# Side-chain replacements in a minibinder against a Deinococcus DUF4180 protein

The binder covers a mostly helical surface on a DUF4180 domain-containing protein from Deinococcus. Small and nonpolar residues make up much of this patch, together with tyrosines, an aspartate and an arginine.

Target sequence: MRSTPLMPTIRTAADLGLRLRTAADIPDLIGAAYGADSVILHADDLAPEFLDLRSGLLGELFQKATNYRLPLALVLADTDAYGPRFSELALEHRQHPLICFFDSEEAARAWLERV

Starting minibinder, 94 residues: SEEELSEEEWEEIKEKLEKIAEIFEEVSELLPDDEKLQIKFNFFLDYVEEVKNREGRRLAFFKRILRILRDEMFPQLEEEDRERAEEKLDEIVN

Nothing here is measured: every structure and every effect on binding is computed.

In the starting design, binder helix 2 lies across the target from Pro27 and Asp28 to Tyr34, Tyr68 and Arg69. Helix 3 meets target Asp28, Gly31 and Ala32, as well as the loop carrying Tyr34 and Gly35. Each round makes one replacement in the best design so far and is judged against that design.

## Round 1: Glu50 to Phe

Modeling suggests that the binder loses affinity on changing Glu50 to Phe. The glutamate, on helix 2, only grazes target Pro27. The variant cannot be placed reliably on the target, so its contacts offer no explanation. Glu50 stays.

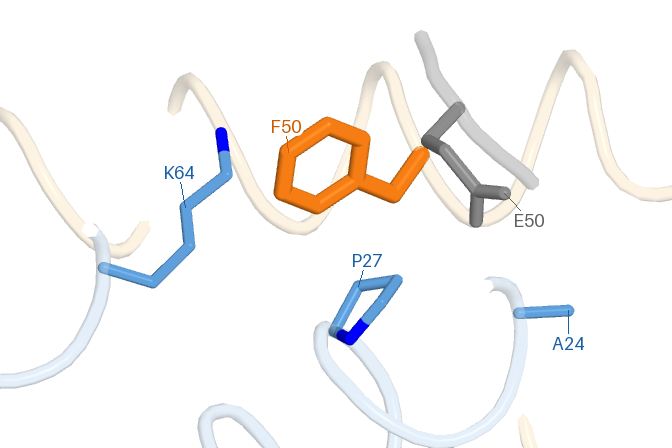
Binder Glu50 to Phe, with the old side chain in gray, the new one in orange, and target Ala24, Pro27 and Lys64 in blue. Throughout, dashed lines are the polar contacts of just the one model drawn; the description keeps to bonds found in a majority of the models.

## Round 2: Tyr47 to Asn

Applied to this binder, Tyr47 to Asn is predicted to be roughly neutral for binding. On helix 2, the tyrosine rests against target Pro27 and hydrogen-bonds to Asp28. The smaller asparagine bonds to target Tyr68 instead, and the binder shifts.

Binder Phe43 now reaches target Pro27, and binder Phe44 meets target Gly31 and Tyr34. In exchange, binder Arg54 and Arg64 lose their salt bridges to target Asp28, and binder Lys40 loses a hydrogen bond to the target's Tyr34 backbone. These changes may offset each other, and Tyr47 is retained.

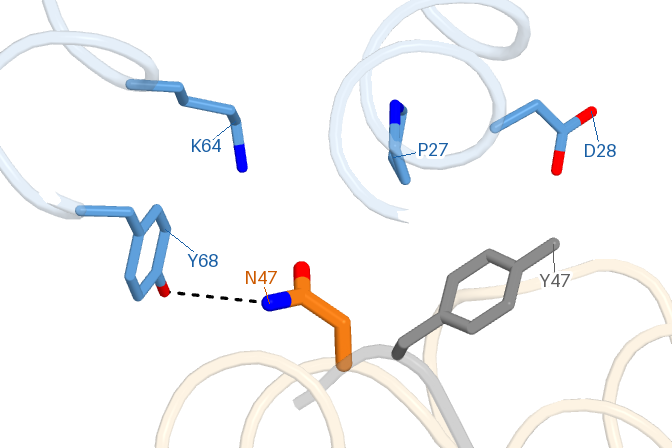
Binder Tyr47 to Asn, with target Pro27, Asp28, Lys64 and Tyr68.

## Round 3: Phe43 to Ile

For Phe43 to Ile, the computed effect on binding is unfavorable. From helix 2, the phenylalanine contacts target Ile30, Gly31, Tyr34 and Tyr68. The variant has no dependable bound model, but a shorter, branched side chain probably cannot span this patch as a flat ring does. Phe43 stays.

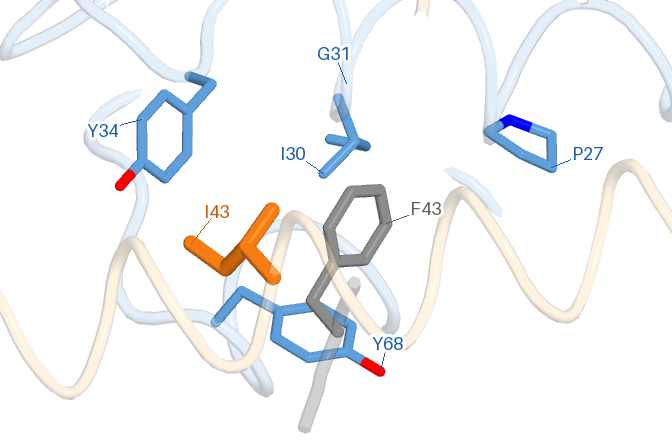
Binder Phe43 to Ile, with target Pro27, Ile30, Gly31, Tyr34 and Tyr68.

## Round 4: Phe43 to Gln

Relative to the best design so far, Phe43 to Gln is expected to weaken binding. Glutamine brings a polar amide to the same largely nonpolar patch, and the binder's placement is again uncertain. Together with the isoleucine result, this suggests that both the shape and the hydrophobicity of the ring matter, and the phenylalanine remains.

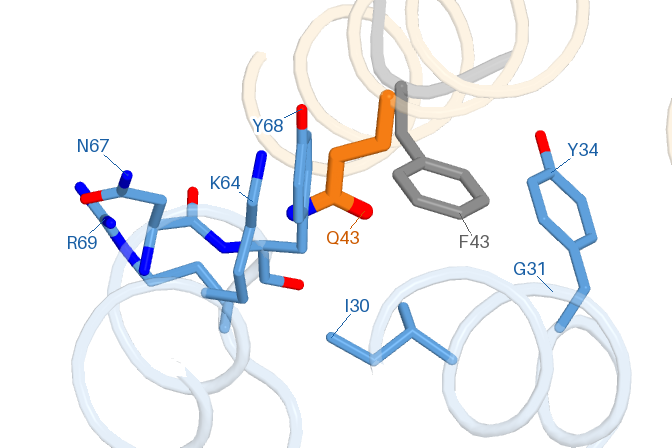
Binder Phe43 to Gln, laid onto the earlier design's pose, with target residues including Ile30, Gly31, Tyr34 and Tyr68.

## Round 5: Arg64 to Phe

Modeled affinity falls when the binder changes Arg64 to Phe. This helix 3 arginine forms a salt bridge with target Asp28 and lies over Gly31 and Ala32. No clear bound arrangement emerges for the variant. A rigid, uncharged ring probably substitutes poorly for a flexible chain that can both pack and pair with a carboxylate, and Arg64 is kept.

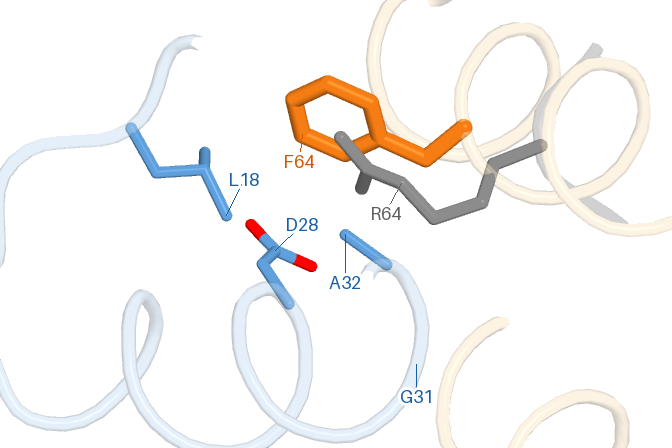
Binder Arg64 to Phe, with target Leu18, Asp28, Gly31 and Ala32.

## Round 6: Tyr47 to Gln

Tyr47 to Gln is predicted to be detrimental to binding. Glutamine can form hydrogen bonds but lacks the ring that covers target Pro27. Asparagine lacks it too, so ring loss is an incomplete explanation, and the variant's position is too uncertain to show why the amides differ. Tyr47 stays.

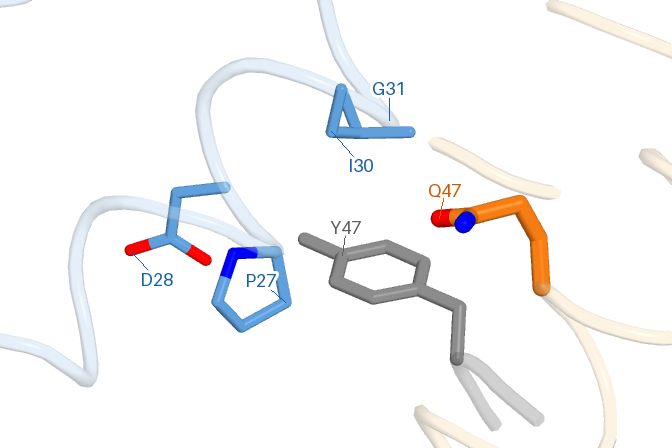
Binder Tyr47 to Gln, with target Pro27, Asp28, Ile30 and Gly31.

## Round 7: Tyr47 to Leu

The binding prediction for Tyr47 to Leu is unfavorable. Leucine could in principle pack against target Pro27, but its side chain cannot hydrogen-bond to Asp28. That loss may contribute, although there is no trustworthy model of the complex to confirm it. The replacement is dropped.

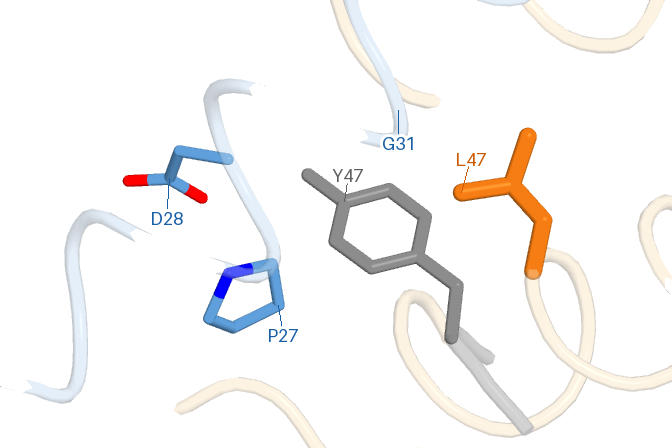
Binder Tyr47 to Leu, with target Pro27, Asp28 and Gly31.

## Round 8: Tyr47 to Met

Compared with the best design so far, Tyr47 to Met is expected to impair binding. Methionine is more flexible than leucine, yet it also leaves the binder's placement unresolved. One reading is that giving up the tyrosine's contacts with target Pro27 and Asp28 is costly unless others compensate, as they appear to with asparagine. Tyr47 remains.

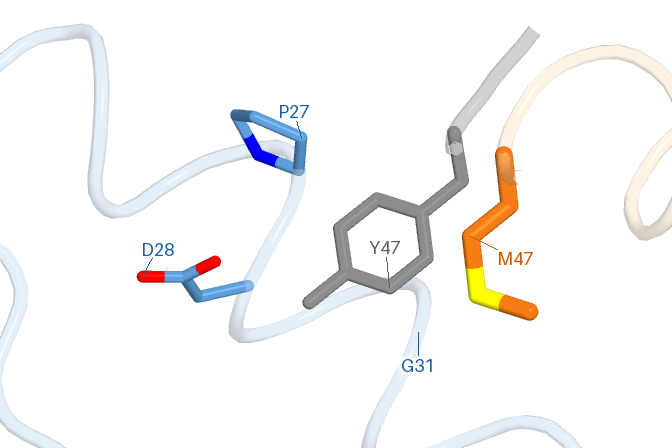
Binder Tyr47 to Met, with target Pro27, Asp28 and Gly31.

## Round 9: Arg54 to Lys

Modeling suggests that Arg54 to Lys costs the binder affinity. The arginine reaches from a binder loop to form a salt bridge with target Asp28. Lysine keeps the charge, but the variant has no well-defined docking position. Arginine's longer reach and broad guanidinium group may therefore matter, and the starting design stands.

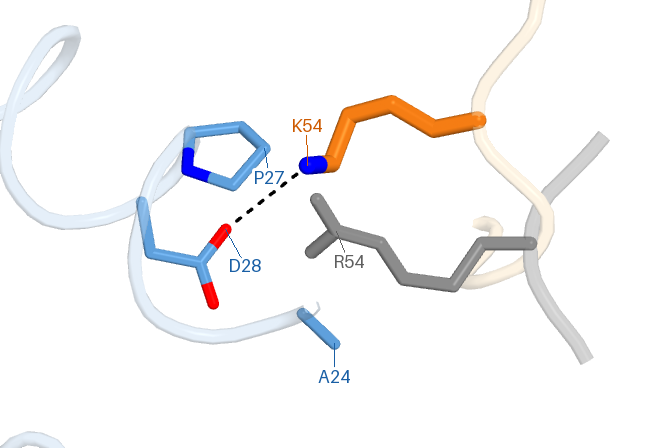
Binder Arg54 to Lys, with target Ala24, Pro27 and Asp28.

## Round 10: Met73 to Leu

In this binder, Met73 to Leu is predicted to benefit binding. Both side chains sit against target Tyr34 from helix 3, so the contacts alone do not explain the gain. Leucine has fewer rotatable bonds and may present a steadier nonpolar surface to the ring. Leu73 is carried forward.

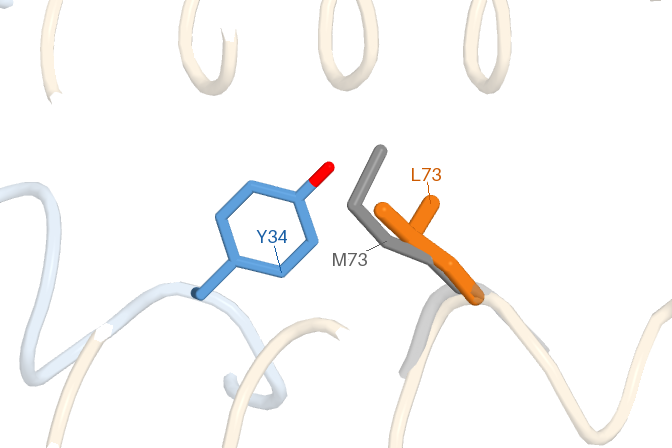
Binder Met73 to Leu, with target Tyr34.

## Round 11: Lys40 to Thr

For Lys40 to Thr, the computed effect on binding is strongly unfavorable. The helix 2 lysine lies along target Tyr34 and is tied to it by hydrogen bonds involving the backbone of each residue. The variant yields no credible bound structure. Threonine is probably too short to reproduce this arrangement, and its branching also suits helices poorly. Lys40 stays.

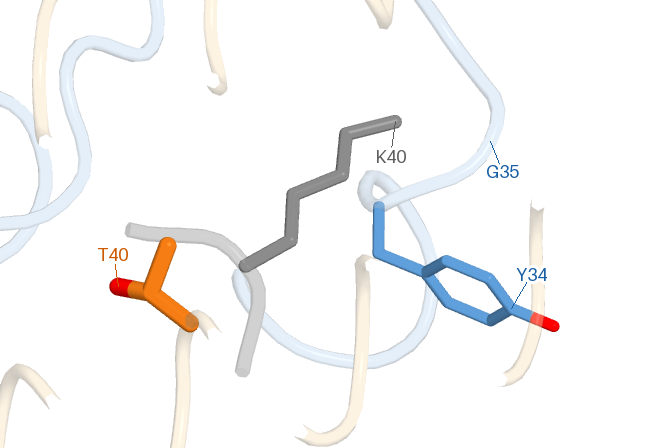
Binder Lys40 to Thr, with target Tyr34 and Gly35.

## Round 12: Glu72 to Tyr

Relative to the best design so far, Glu72 to Tyr is expected to strengthen binding. This helix 3 position touches target Tyr34 and Gly35 both before and after. An aromatic ring plausibly covers a tyrosine and an exposed glycine backbone better than a carboxylate, which is costly to shield from water. Tyr72 joins Leu73.

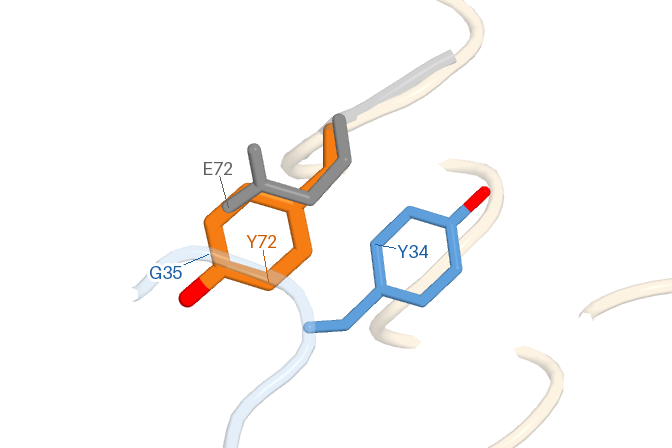
Binder Glu72 to Tyr, with target Tyr34 and Gly35.

## Round 13: Glu50 to Phe

With Tyr72 and Leu73 in the binder, modeling suggests that Glu50 to Phe lowers affinity. Where glutamate only skims target Pro27, the ring settles against Ala24 and Pro27, and binder Tyr47 gains contact with target Gly31. However, binder Arg64 loses its salt bridge to target Asp28, which may outweigh the added packing. The replacement is not kept.

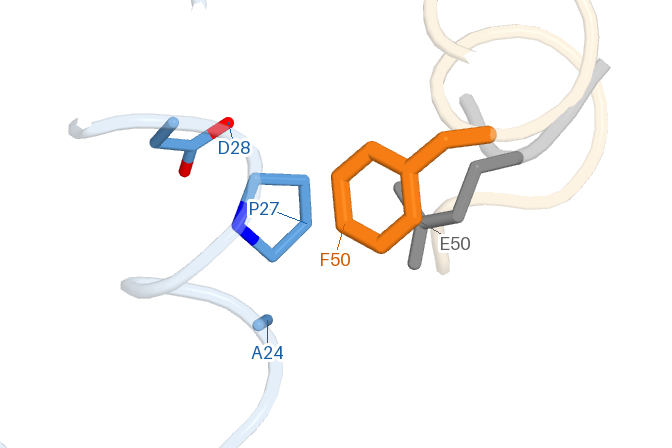
Binder Glu50 to Phe, with target Ala24, Pro27 and Asp28.

## Round 14: Phe41 to Ile

Phe41 to Ile is predicted to be beneficial for binding. The helix 2 phenylalanine only brushes target Tyr34, and isoleucine makes no consistent target contact. Binder Phe44 comes to rest on Tyr34, while binder Lys40 and Phe43 stop packing there and the Lys40 backbone loses its hydrogen bond to it. These contacts do not explain the gain, which could arise within the binder's own fold. Ile41 is carried forward.

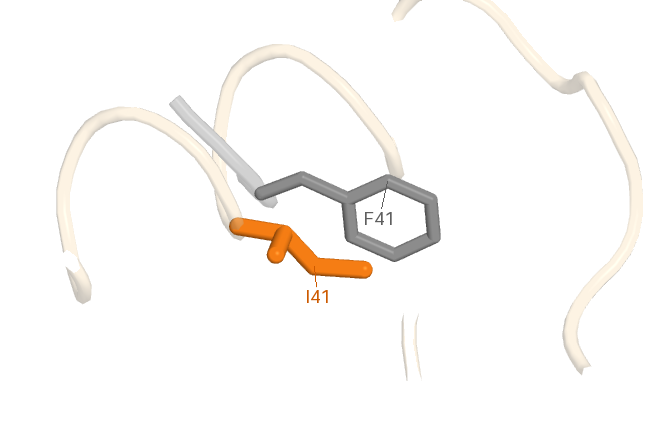
Binder Phe41 to Ile, with no target residue close enough to be drawn.

## Round 15: Glu50 to Phe

In the binder carrying Ile41, Tyr72 and Leu73, the binding prediction for Glu50 to Phe is favorable. A marginal contact with target Pro27 again becomes packing against Ala24 and Pro27, and this time binder Arg64 keeps its salt bridge. At target Tyr34, binder Lys40 and Phe43 regain the contacts lost in round 14 and binder Phe44 withdraws. Phe43 also loses contact with target Pro27.

Only Ile41 distinguishes this variant from that of round 13, so the ring's effect appears to depend on position 41, perhaps through the seating of helix 2. Phe50 is kept.

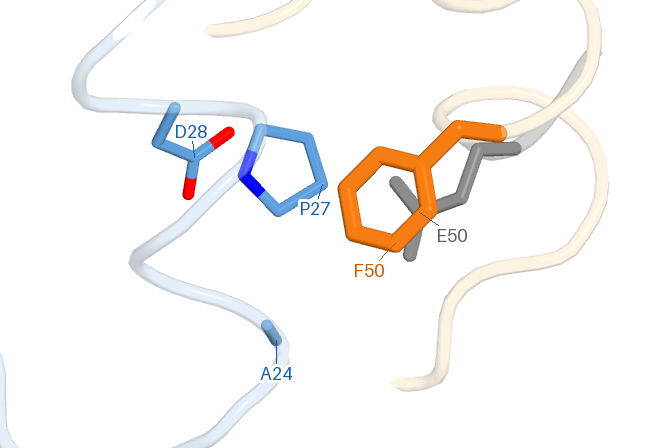
Binder Glu50 to Phe, with target Ala24, Pro27 and Asp28.

## Round 16: Leu73 to Tyr

Against the best design so far, Leu73 to Tyr is expected to weaken binding greatly. The tyrosine still contacts target Tyr34 and adds a hydrogen bond to it. Meanwhile, binder Tyr72 leaves target Gly35, and binder Tyr47 trades packing against target Asp28 for Gly31. The larger ring may crowd the interface, at a cost the new bond cannot repay. Leu73 stays.

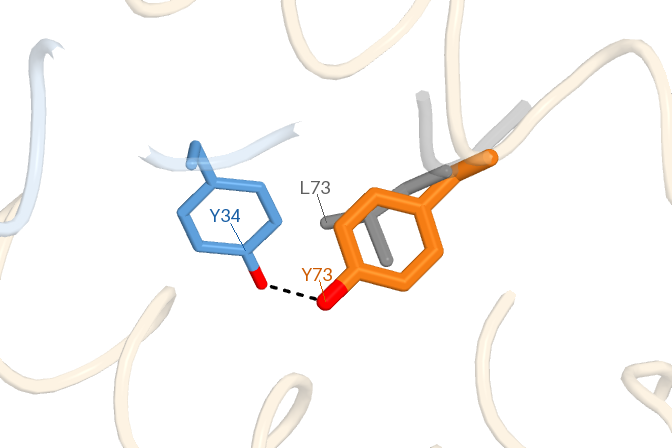
Binder Leu73 to Tyr, with target Tyr34.

## The best design and what the target favors

The best design overall combines Phe41 to Ile, Glu50 to Phe, Glu72 to Tyr and Met73 to Leu. It is predicted to bind far better than the start, and its interface is modeled with confidence.

Final sequence: SEEELSEEEWEEIKEKLEKIAEIFEEVSELLPDDEKLQIKINFFLDYVEFVKNREGRRLAFFKRILRILRDYLFPQLEEEDRERAEEKLDEIVN

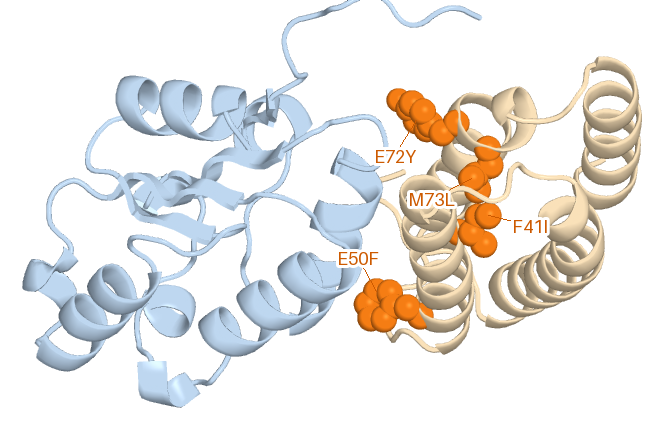
The whole final complex, with the target in pale blue, the binder in pale orange and the side chains that differ from the start as orange spheres.

The predictions favor an aromatic ring at binder position 43, spanning target Ile30, Gly31, Tyr34 and Tyr68. Around target Asp28, they favor salt bridges from binder Arg54 and Arg64 and a hydrogen bond from binder Tyr47, for which asparagine is the only tested substitute that holds level. The target's Tyr34 loop is best served by the binder's long Lys40, aromatic Tyr72 and compact, nonpolar Leu73. Binder Ile39 and Asp46 contact target Tyr68, and binder Ile68 contacts target Tyr34, but alternatives there are untested.

Binder Phe50 extends the interface over target Ala24 and Pro27, although among these variants it helps only alongside Ile41, which has no steady target contact itself. The predictions argue against replacing the ring at binder position 43, giving up either arginine, or using glutamine, leucine or methionine at 47. They weigh most heavily against a short threonine at 40 and a bulky tyrosine at 73.